Designing a nanobody against a cyanobacterial anti-sigma factor antagonist

The target is an anti-sigma factor antagonist from Cyanobacteriota, or possibly one domain of that protein.

Target sequence: MQLALKSPKITVIRPHGCLNAANALEFERDLTTALAQDDTSILQVDLAAVESLDSAALMALVSTLKLAGKLGRSLRLCSVSPALRIIFELTQLDEVFEILESEATATA

Starting nanobody sequence: QLQLVESGGGLVQAGGSMRLSCAASGTFGILLMGWHRQAPGKQRELVAKIILKKISYDDSVKGRFTISRDNTKNTVYLQMNSLKVEDTAVYYCAARVFEDFEHLYWGQGTQVTVSS

Predicted starting complex, target first:
């Protein structure tokens, strides 16, 4: 079966600040709601305004990645600061997440 | 605190097979489990790892070693086939957990000796 030839819909989420246990449930809800929108093929998380990620925020991203797999959709990250890149490299989640060097295909 | 308990090492002839096991104790969110080895006079080096569902192998063991995980037991296995004398080393289980992701936890190691 061949799907329609339209471009995949990219939904972009732009969180901000320090993502931690105090806001991780809201963060996860925002991610999963955006991922579940009709026609969303790709959820792109723009981390340009994120100052820090702790374990709860990382778990929210991992949970969203697992959900994307179940729905047959994709999750990717962009605008990962040097500070956040250290966290992804330390956890080796940079080998698991698709991380873009720039926001090339975002749509509103 | 996470504790890793390894089993399965020993002596085997070249061309043979051996299976290592490592069980992680506790109720931790396991991010990574894997195996490293340290041959005499060498640095400890990665053999195989699982991060979530992604599996990676060192080139020297691809096609001969298989890593697998039983999530219900938080246990990782290393099936080693077509063993070579060069595989002789102390094999260490390693794990990283979400609750303390800045630390890599290590087991005590198990000796694998491959004789010609």

The site is mostly helical. Target Leu58, Met59, Val62, Ile87, Leu90, Leu93 and Val96 supply hydrophobic surface, Ser55, Thr91 and the loop residue Gln92 add polar groups, and Lys66 and Glu95 carry charges. Each chain is numbered sequentially, without an antibody numbering scheme. All structures and outcomes here are computed predictions, plausible but untested by experiment.

At the start, the binder's CDR1 loop rests Leu31 on target Thr91 and Leu93, and Leu32 on target Gln92. CDR2 reaches target Val62, Gln92, Glu95 and Val96, while CDR3 lies across the helices bearing target Leu58 and Thr91. Every substitution is in the binder, and each mutant is compared with its parent, the best design up to that point.

1. Phe101 to Thr with Glu102 to Ile, both in CDR3, gives a poorer predicted binder. The phenyl ring lies against target Ser55, Leu58, Ile87 and Thr91, a patch that threonine only grazes. Ile102 also gives up a faint contact with target Leu90. Lost ring packing is the likelier cause, although the two substitutions are not separated. The parent stays.

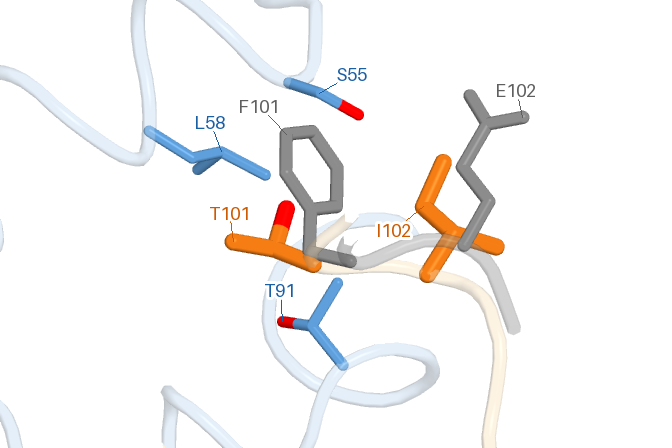
Phe101 to Thr and Glu102 to Ile are overlaid near target Ser55, Leu58 and Thr91, with old side chains gray, new ones orange and target residues blue. Throughout, dashed lines are the polar contacts of just the one model drawn; the text follows the consensus of the predictions, so the two can differ.

2. Lys49 to Asn in CDR2 and Arg96 to Gln in CDR3 are predicted to destabilize the complex greatly. In the parent, Lys49 hydrogen-bonds to target Gln92 and forms a salt bridge with target Glu95, while Arg96 bonds to the backbone of target Leu90 and leans on target Thr91. Shorter, neutral amides may lack the reach and charge for these roles, but the mutant cannot be placed reliably on the target. It is dropped.

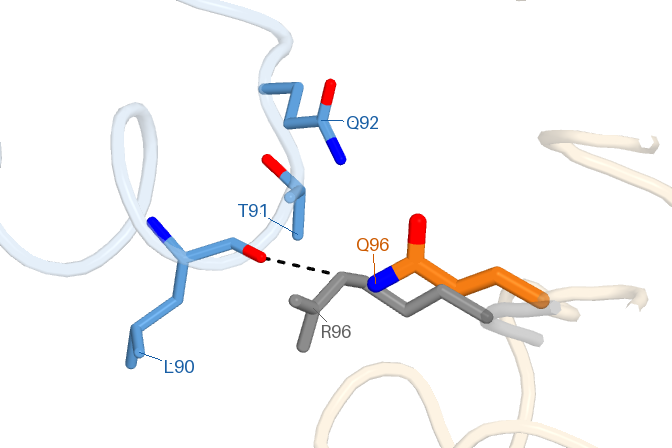
Arg96 to Gln is shown beside target Leu90, Thr91 and Gln92.

3. With Lys53 to Glu in CDR2, predicted affinity is higher. Neither side chain holds a steady contact with the target. Elsewhere, binder Leu52 gains packing on target Leu93 and binder Phe98 on target Leu58, while binder Lys54 loses its packing on target Glu95. Reversing a charge in this lysine-rich loop may improve its electrostatics or seating, though no direct contact explains the gain. Glu53 is carried forward.

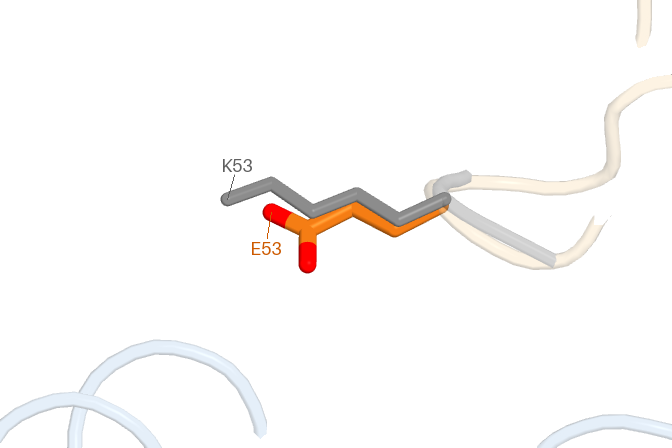
Lys53 to Glu is shown with no target residue close enough to draw.

4. The CDR2 mutant carrying Ile51 to Leu and Leu52 to Phe underperforms badly in silico. Leu51 keeps target Gln92 and Val96 but loses Glu95. Phe52 keeps target Val62 and Val96, trading Leu93 for Lys66 and Leu65, and binder Glu102 comes away from target Leu90. The new shapes may fit less well even though the ring reaches further, so a wider footprint need not be a better one. Neither substitution is kept.

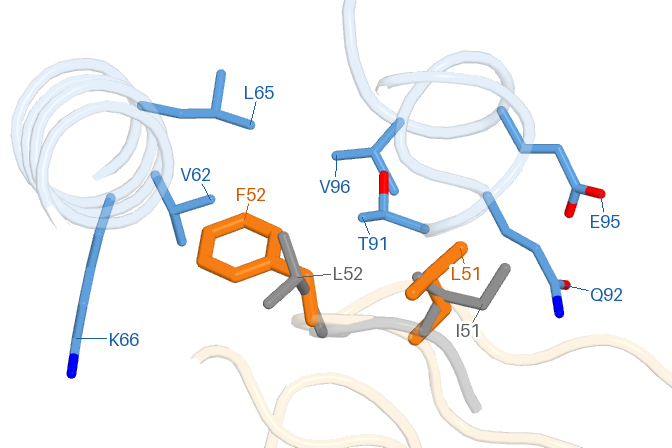
Ile51 to Leu and Leu52 to Phe appear with target residues including Val62, Leu65, Lys66, Gln92 and Val96.

5. Lys54 to Ser in CDR2 is predicted to be harmful. Lysine donates a hydrogen bond to the backbone of target Glu95, whereas serine merely brushes target Val96. Serine can donate such bonds too, but is probably too short to span this gap. Lys54 remains.

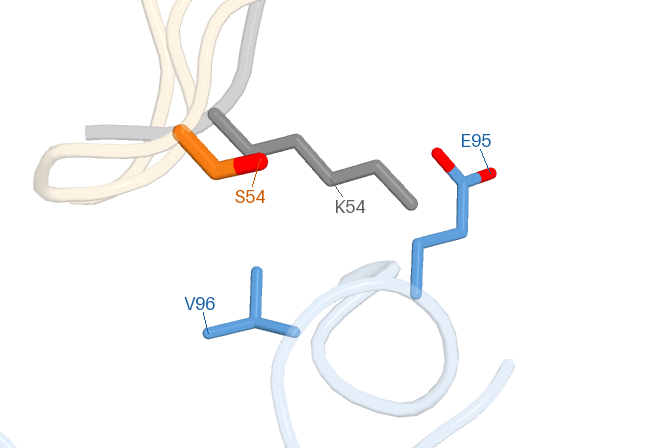
Lys54 to Ser is shown next to target Glu95 and Val96.

6. Combining Lys49 to Tyr, Ile51 to Tyr, Lys54 to Asn and Phe98 to Met makes predicted affinity far lower. No dependable pose emerges, so the new contacts are unknown. The mutant removes both lysines that engage target Glu95, adds bulk where Ile51 meets target Gln92, Glu95 and Val96, and takes a ring away from target Leu58, Met59 and Val62. Any of these could contribute, and the parent stands.

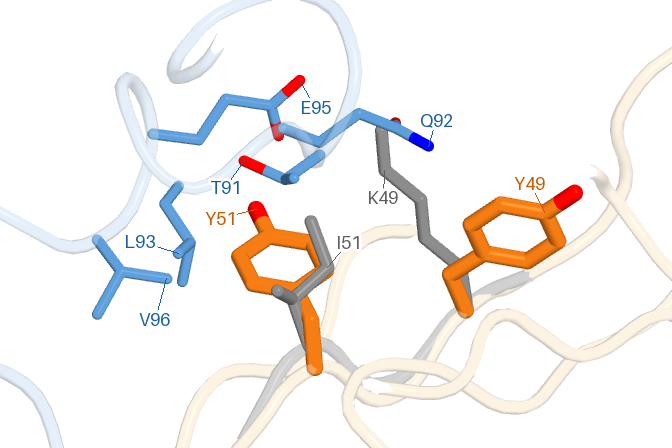
Ile51 to Tyr and Lys49 to Tyr are laid onto the parent's pose near target Gln92, Glu95 and Val96.

7. Leu52 to Gly together with Arg96 to Tyr yields a far poorer predicted binder. Its placement is again uncertain. Glycine has no side chain to replace leucine against target Val62, Leu93 and Val96, and a rigid tyrosine may not reproduce arginine's hydrogen bond to the backbone of target Leu90. Both substitutions are discarded.

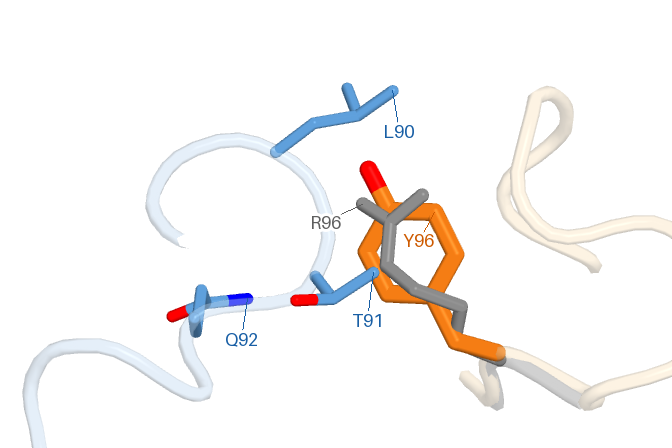
Arg96 to Tyr is laid onto the parent's pose beside target Leu90, Thr91 and Gln92.

8. Ser56 to Thr in CDR2 leaves predicted affinity about the same. Either residue only skims target Glu95, so the added methyl group apparently has little to act on. The parent keeps Ser56.

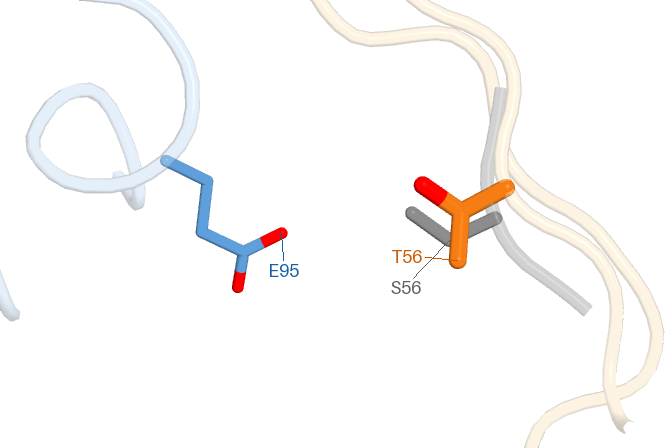
Ser56 to Thr is shown near target Glu95.

9. Ile51 to Val and Leu52 to Val are predicted to stabilize the complex. Val51 retains target Gln92 and Val96 while releasing Glu95, and Val52 retains target Val62 and Val96 while releasing Leu93. Binder Glu53 now rests against the oppositely charged target Lys66, and binder Arg96 adds packing on target Leu90. The smaller hydrophobic pair may let neighboring residues settle closer to the target. Both valines pass into the new parent.

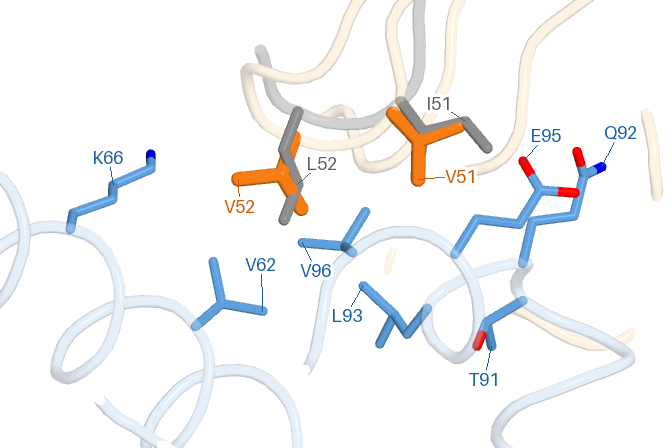
Ile51 to Val and Leu52 to Val appear with target residues including Val62, Lys66, Gln92 and Val96.

10. Ser56 to Thr, now on the valine-bearing parent, is predicted to be harmless but no real help. Neither residue has a lasting target contact here. Binder Arg96 loses its packing on target Leu90 at no evident cost. The substitution is not adopted.

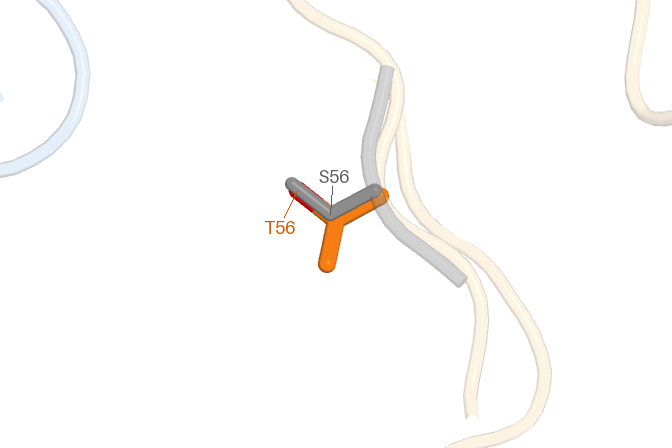
Ser56 to Thr is shown with no target residue within drawing range.

11. A mutant with Val52 to Trp, Lys54 to Asp, Phe98 to Tyr and Phe101 to Val strongly underperforms in silico. The binder shifts: position 52 leaves target Val62 and Val96 for Ser55, Leu58, Met59 and Thr91, where CDR3 sits in the parent. Tyr98 slides toward target Leu53, Asp54 and Ile87, and Val101 lies on target Ala83, Ile86 and Ile87. Asp54 lacks the backbone bond to target Glu95, and binder Leu31 and Leu32 lose their packing. Tryptophan may be too large for valine's place, though its effect is not isolated. The parent is retained.

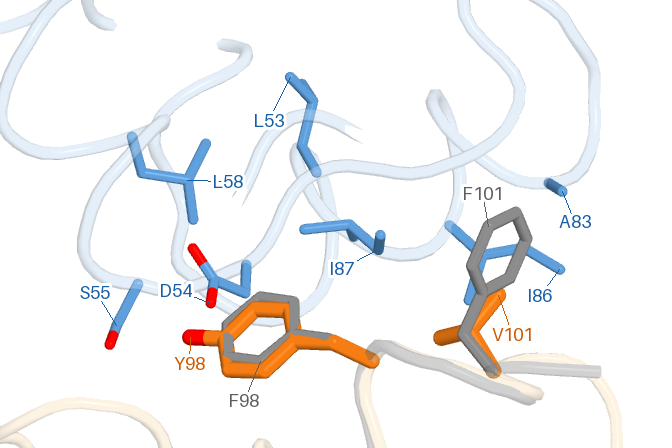
Phe101 to Val and Phe98 to Tyr are shown in an overlay near target Ser55, Leu58, Ala83, Ile86 and Ile87.

12. Lys49 to Gln, Glu53 to Gln, Lys54 to Trp and Phe101 to Met are together predicted to be very harmful. The model finds no convincing arrangement for this complex. In the parent, the lysines hold target Glu95, Glu53 meets target Lys66, and Phe101 covers the patch around target Ile87. Neutralizing those charges while removing the ring plausibly undermines CDR2 and CDR3 at once. Nothing is carried forward.

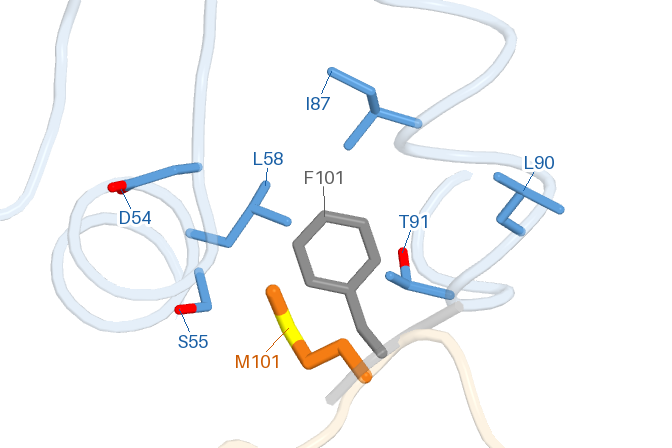
Phe101 to Met is shown among target Ser55, Leu58, Ile87, Leu90 and Thr91.

13. Phe98 to Leu, alone in CDR3, lowers predicted affinity. Leucine still touches target Leu58 and Met59 but no longer reaches Val62. Target Lys66 contacts binder Val52 instead of Glu53, and binder Arg96 loses its packing on target Leu90. Since both side chains are hydrophobic, the ring's length and flat shape seem to matter. Phe98 stays.

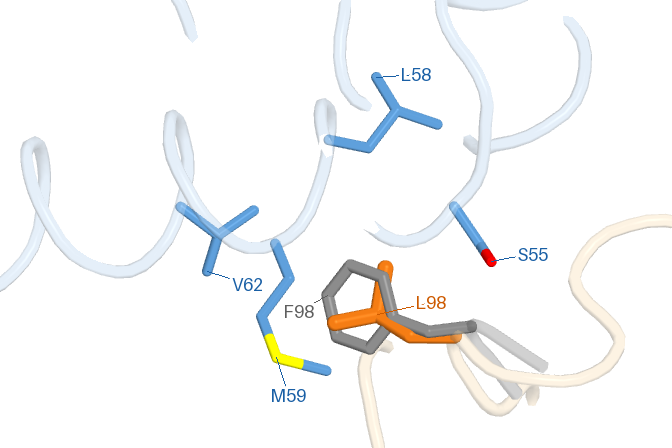
Phe98 to Leu is shown against target Ser55, Leu58, Met59 and Val62.

14. Gly29 to Asn in CDR1, with Arg96 to Lys, Phe101 to Tyr and Leu104 to Trp in CDR3, outperforms the parent in silico. Asn29 reaches target Met59 and Trp104 lightly touches target Gln92, where neither predecessor has a steady contact. Lys96 preserves the hydrogen bond to the backbone of target Leu90, without arginine's packing. Tyr101 keeps target Leu58, Ile87 and Thr91 and exchanges Ser55 for Leu90. The set appears to conserve useful chemistry while extending the interface, but no single substitution can take the credit. All four are kept.

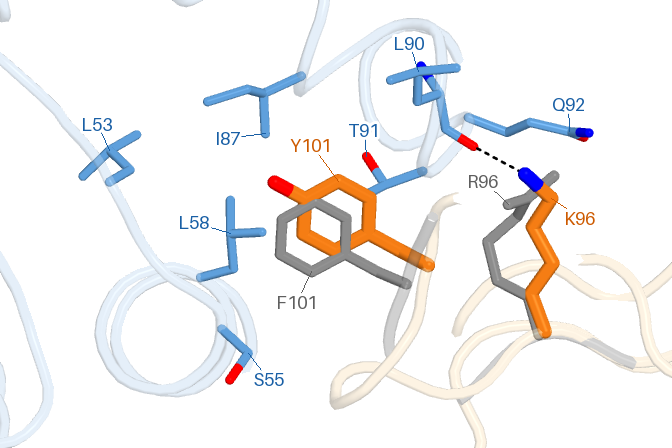
Phe101 to Tyr and Arg96 to Lys appear with target residues including Leu58, Ile87, Leu90 and Thr91.

15. Lys96 to Tyr, Phe98 to Met, Glu99 to Ser and Tyr101 to Ser are predicted to destabilize the complex severely. Tyr96 loses the backbone bond to target Leu90, and Ser101 leaves the ring's patch without a steady contact of its own. Met98 keeps target Leu58 and Met59 but moves from Val62 toward Ser55 and Thr91, while position 99 just grazes target Ser55 as before. Smaller rearrangements, including firmer contact of binder Trp104 with target Gln92, apparently cannot offset the lost ring packing and hydrogen bond. The parent stands.

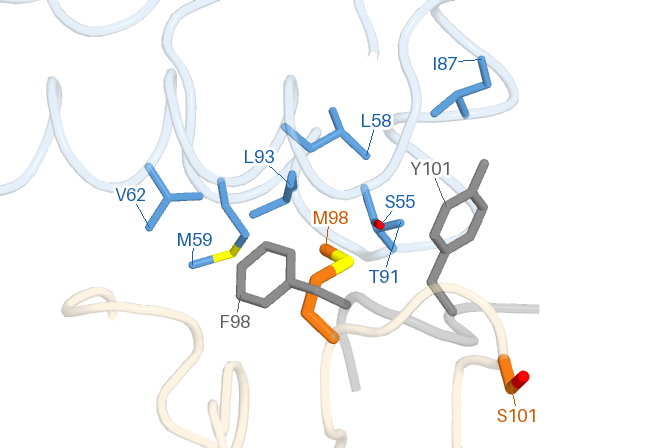
Phe98 to Met and Tyr101 to Ser are shown near target Leu58, Met59, Val62, Ile87 and Thr91.

16. For Leu31 to Gln, Val51 to Phe, Phe98 to Leu and Trp104 to Tyr, predicted affinity is much lower. The binder takes a different pose. Position 31 leaves target Thr91 and Leu93 to bond with the backbone of target Val96, and Tyr104 bonds to target Glu95. Phe51 lies along target Glu95 through Glu98, while Leu98 abandons the patch around target Met59 for Leu65 and Lys66. The new hydrogen bonds seem a poor exchange for the original hydrophobic fit, and the mutant is set aside.

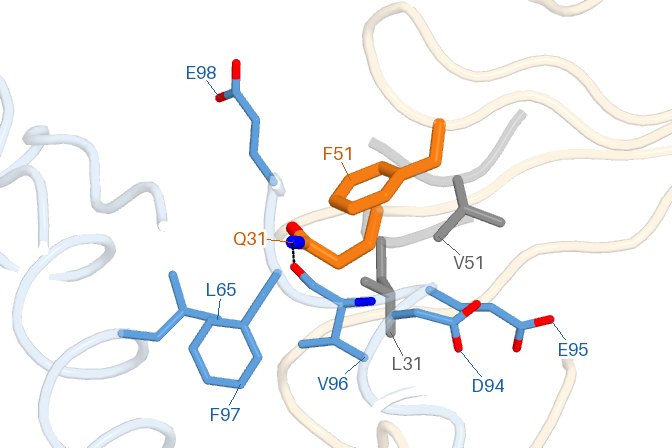
Val51 to Phe and Leu31 to Gln are shown in an overlay near target Glu95, Val96, Phe97 and Glu98.

17. Ile55 to Pro in CDR2 is roughly neutral in silico. Neither residue engages the target consistently, although binder Val52 gains contact with target Lys66. The loop seems to tolerate proline's restricted backbone here. The parent keeps Ile55.

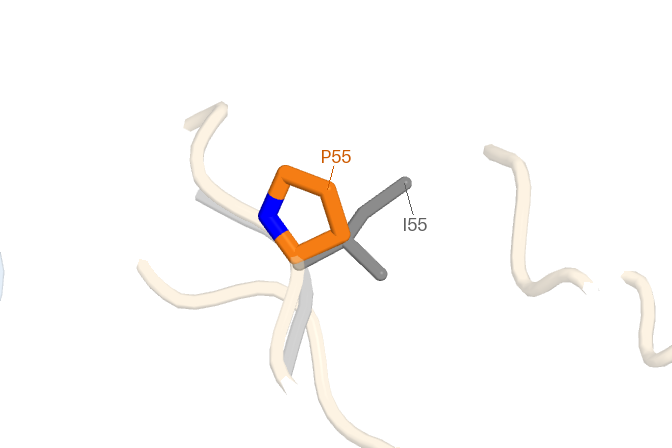
Ile55 to Pro is shown with no target residue near enough to include.

18. Asn29 to Met, Leu31 to Asn, Val51 to Tyr and Val52 to Ile produce a much poorer predicted binder. Its pose is too uncertain for contacts to be read. The mutant alters the partner of target Met59, puts a polar group where leucine covers target Thr91 and Leu93, and enlarges both valines beside target Val96. Lost hydrophobic contact and crowding are plausible causes. It is not kept.

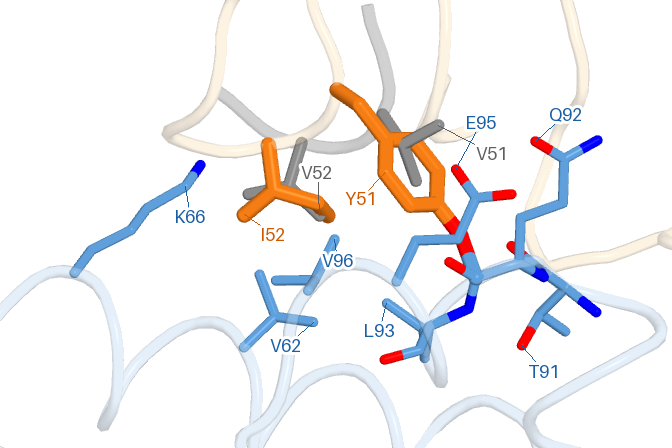
Val51 to Tyr and Val52 to Ile appear with target residues including Val62, Gln92, Glu95 and Val96.

The best design overall is mutant 14, a far better predicted binder than the starting nanobody, with a confidently modelled interface. It carries Gly29 to Asn, Ile51 to Val, Leu52 to Val, Lys53 to Glu, Arg96 to Lys, Phe101 to Tyr and Leu104 to Trp.

Final sequence: QLQLVESGGGLVQAGGSMRLSCAASGTFNILLMGWHRQAPGKQRELVAKIVVEKISYDDSVKGRFTISRDNTKNTVYLQMNSLKVEDTAVYYCAAKVFEDYEHWYWGQGTQVTVSS

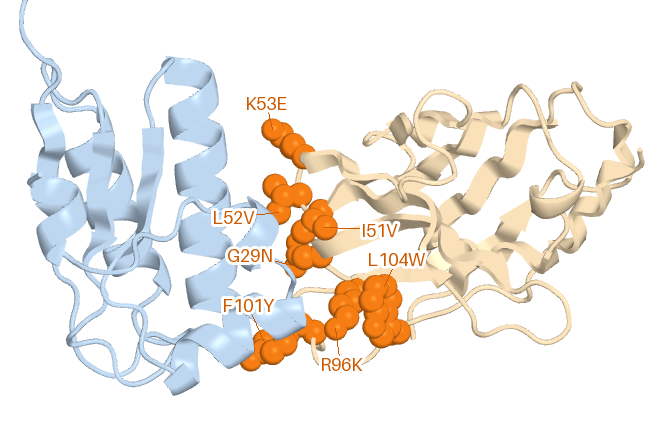
The whole final complex shows the target in pale blue and the binder in pale orange, with side chains that differ from the start as orange spheres.

Against this target, the predictions favor aromatic rings in CDR3: Phe98 over target Leu58, Met59 and Val62, and Tyr or Phe at 101 over target Leu58, Ile87 and Thr91. Beside them, a long, positively charged donor at binder position 96, Lys or Arg, reaches the backbone of target Leu90. In CDR1, the favored design keeps Leu31 and Leu32 on the target stretch from Thr91 to Leu93 and adds Asn29 against target Met59.

In CDR2, the predictions favor compact hydrophobic residues at 51 and 52 around target Val96, with two valines the best pair tried. They also favor Lys49 and Lys54 directed at target Glu95, and Glu over Lys at binder position 53, near target Lys66. The substitutions tried at binder positions 55 and 56 make little difference.

The predictions disfavor rings at binder positions 51 and 52, loss of the rings at 98 and 101, polar replacements for Leu31, and removal of the long donors at 49, 54 and 96. Single substitutions support the preferences at 53, 54 and 98, while the others are inferred from combined changes and are less certain.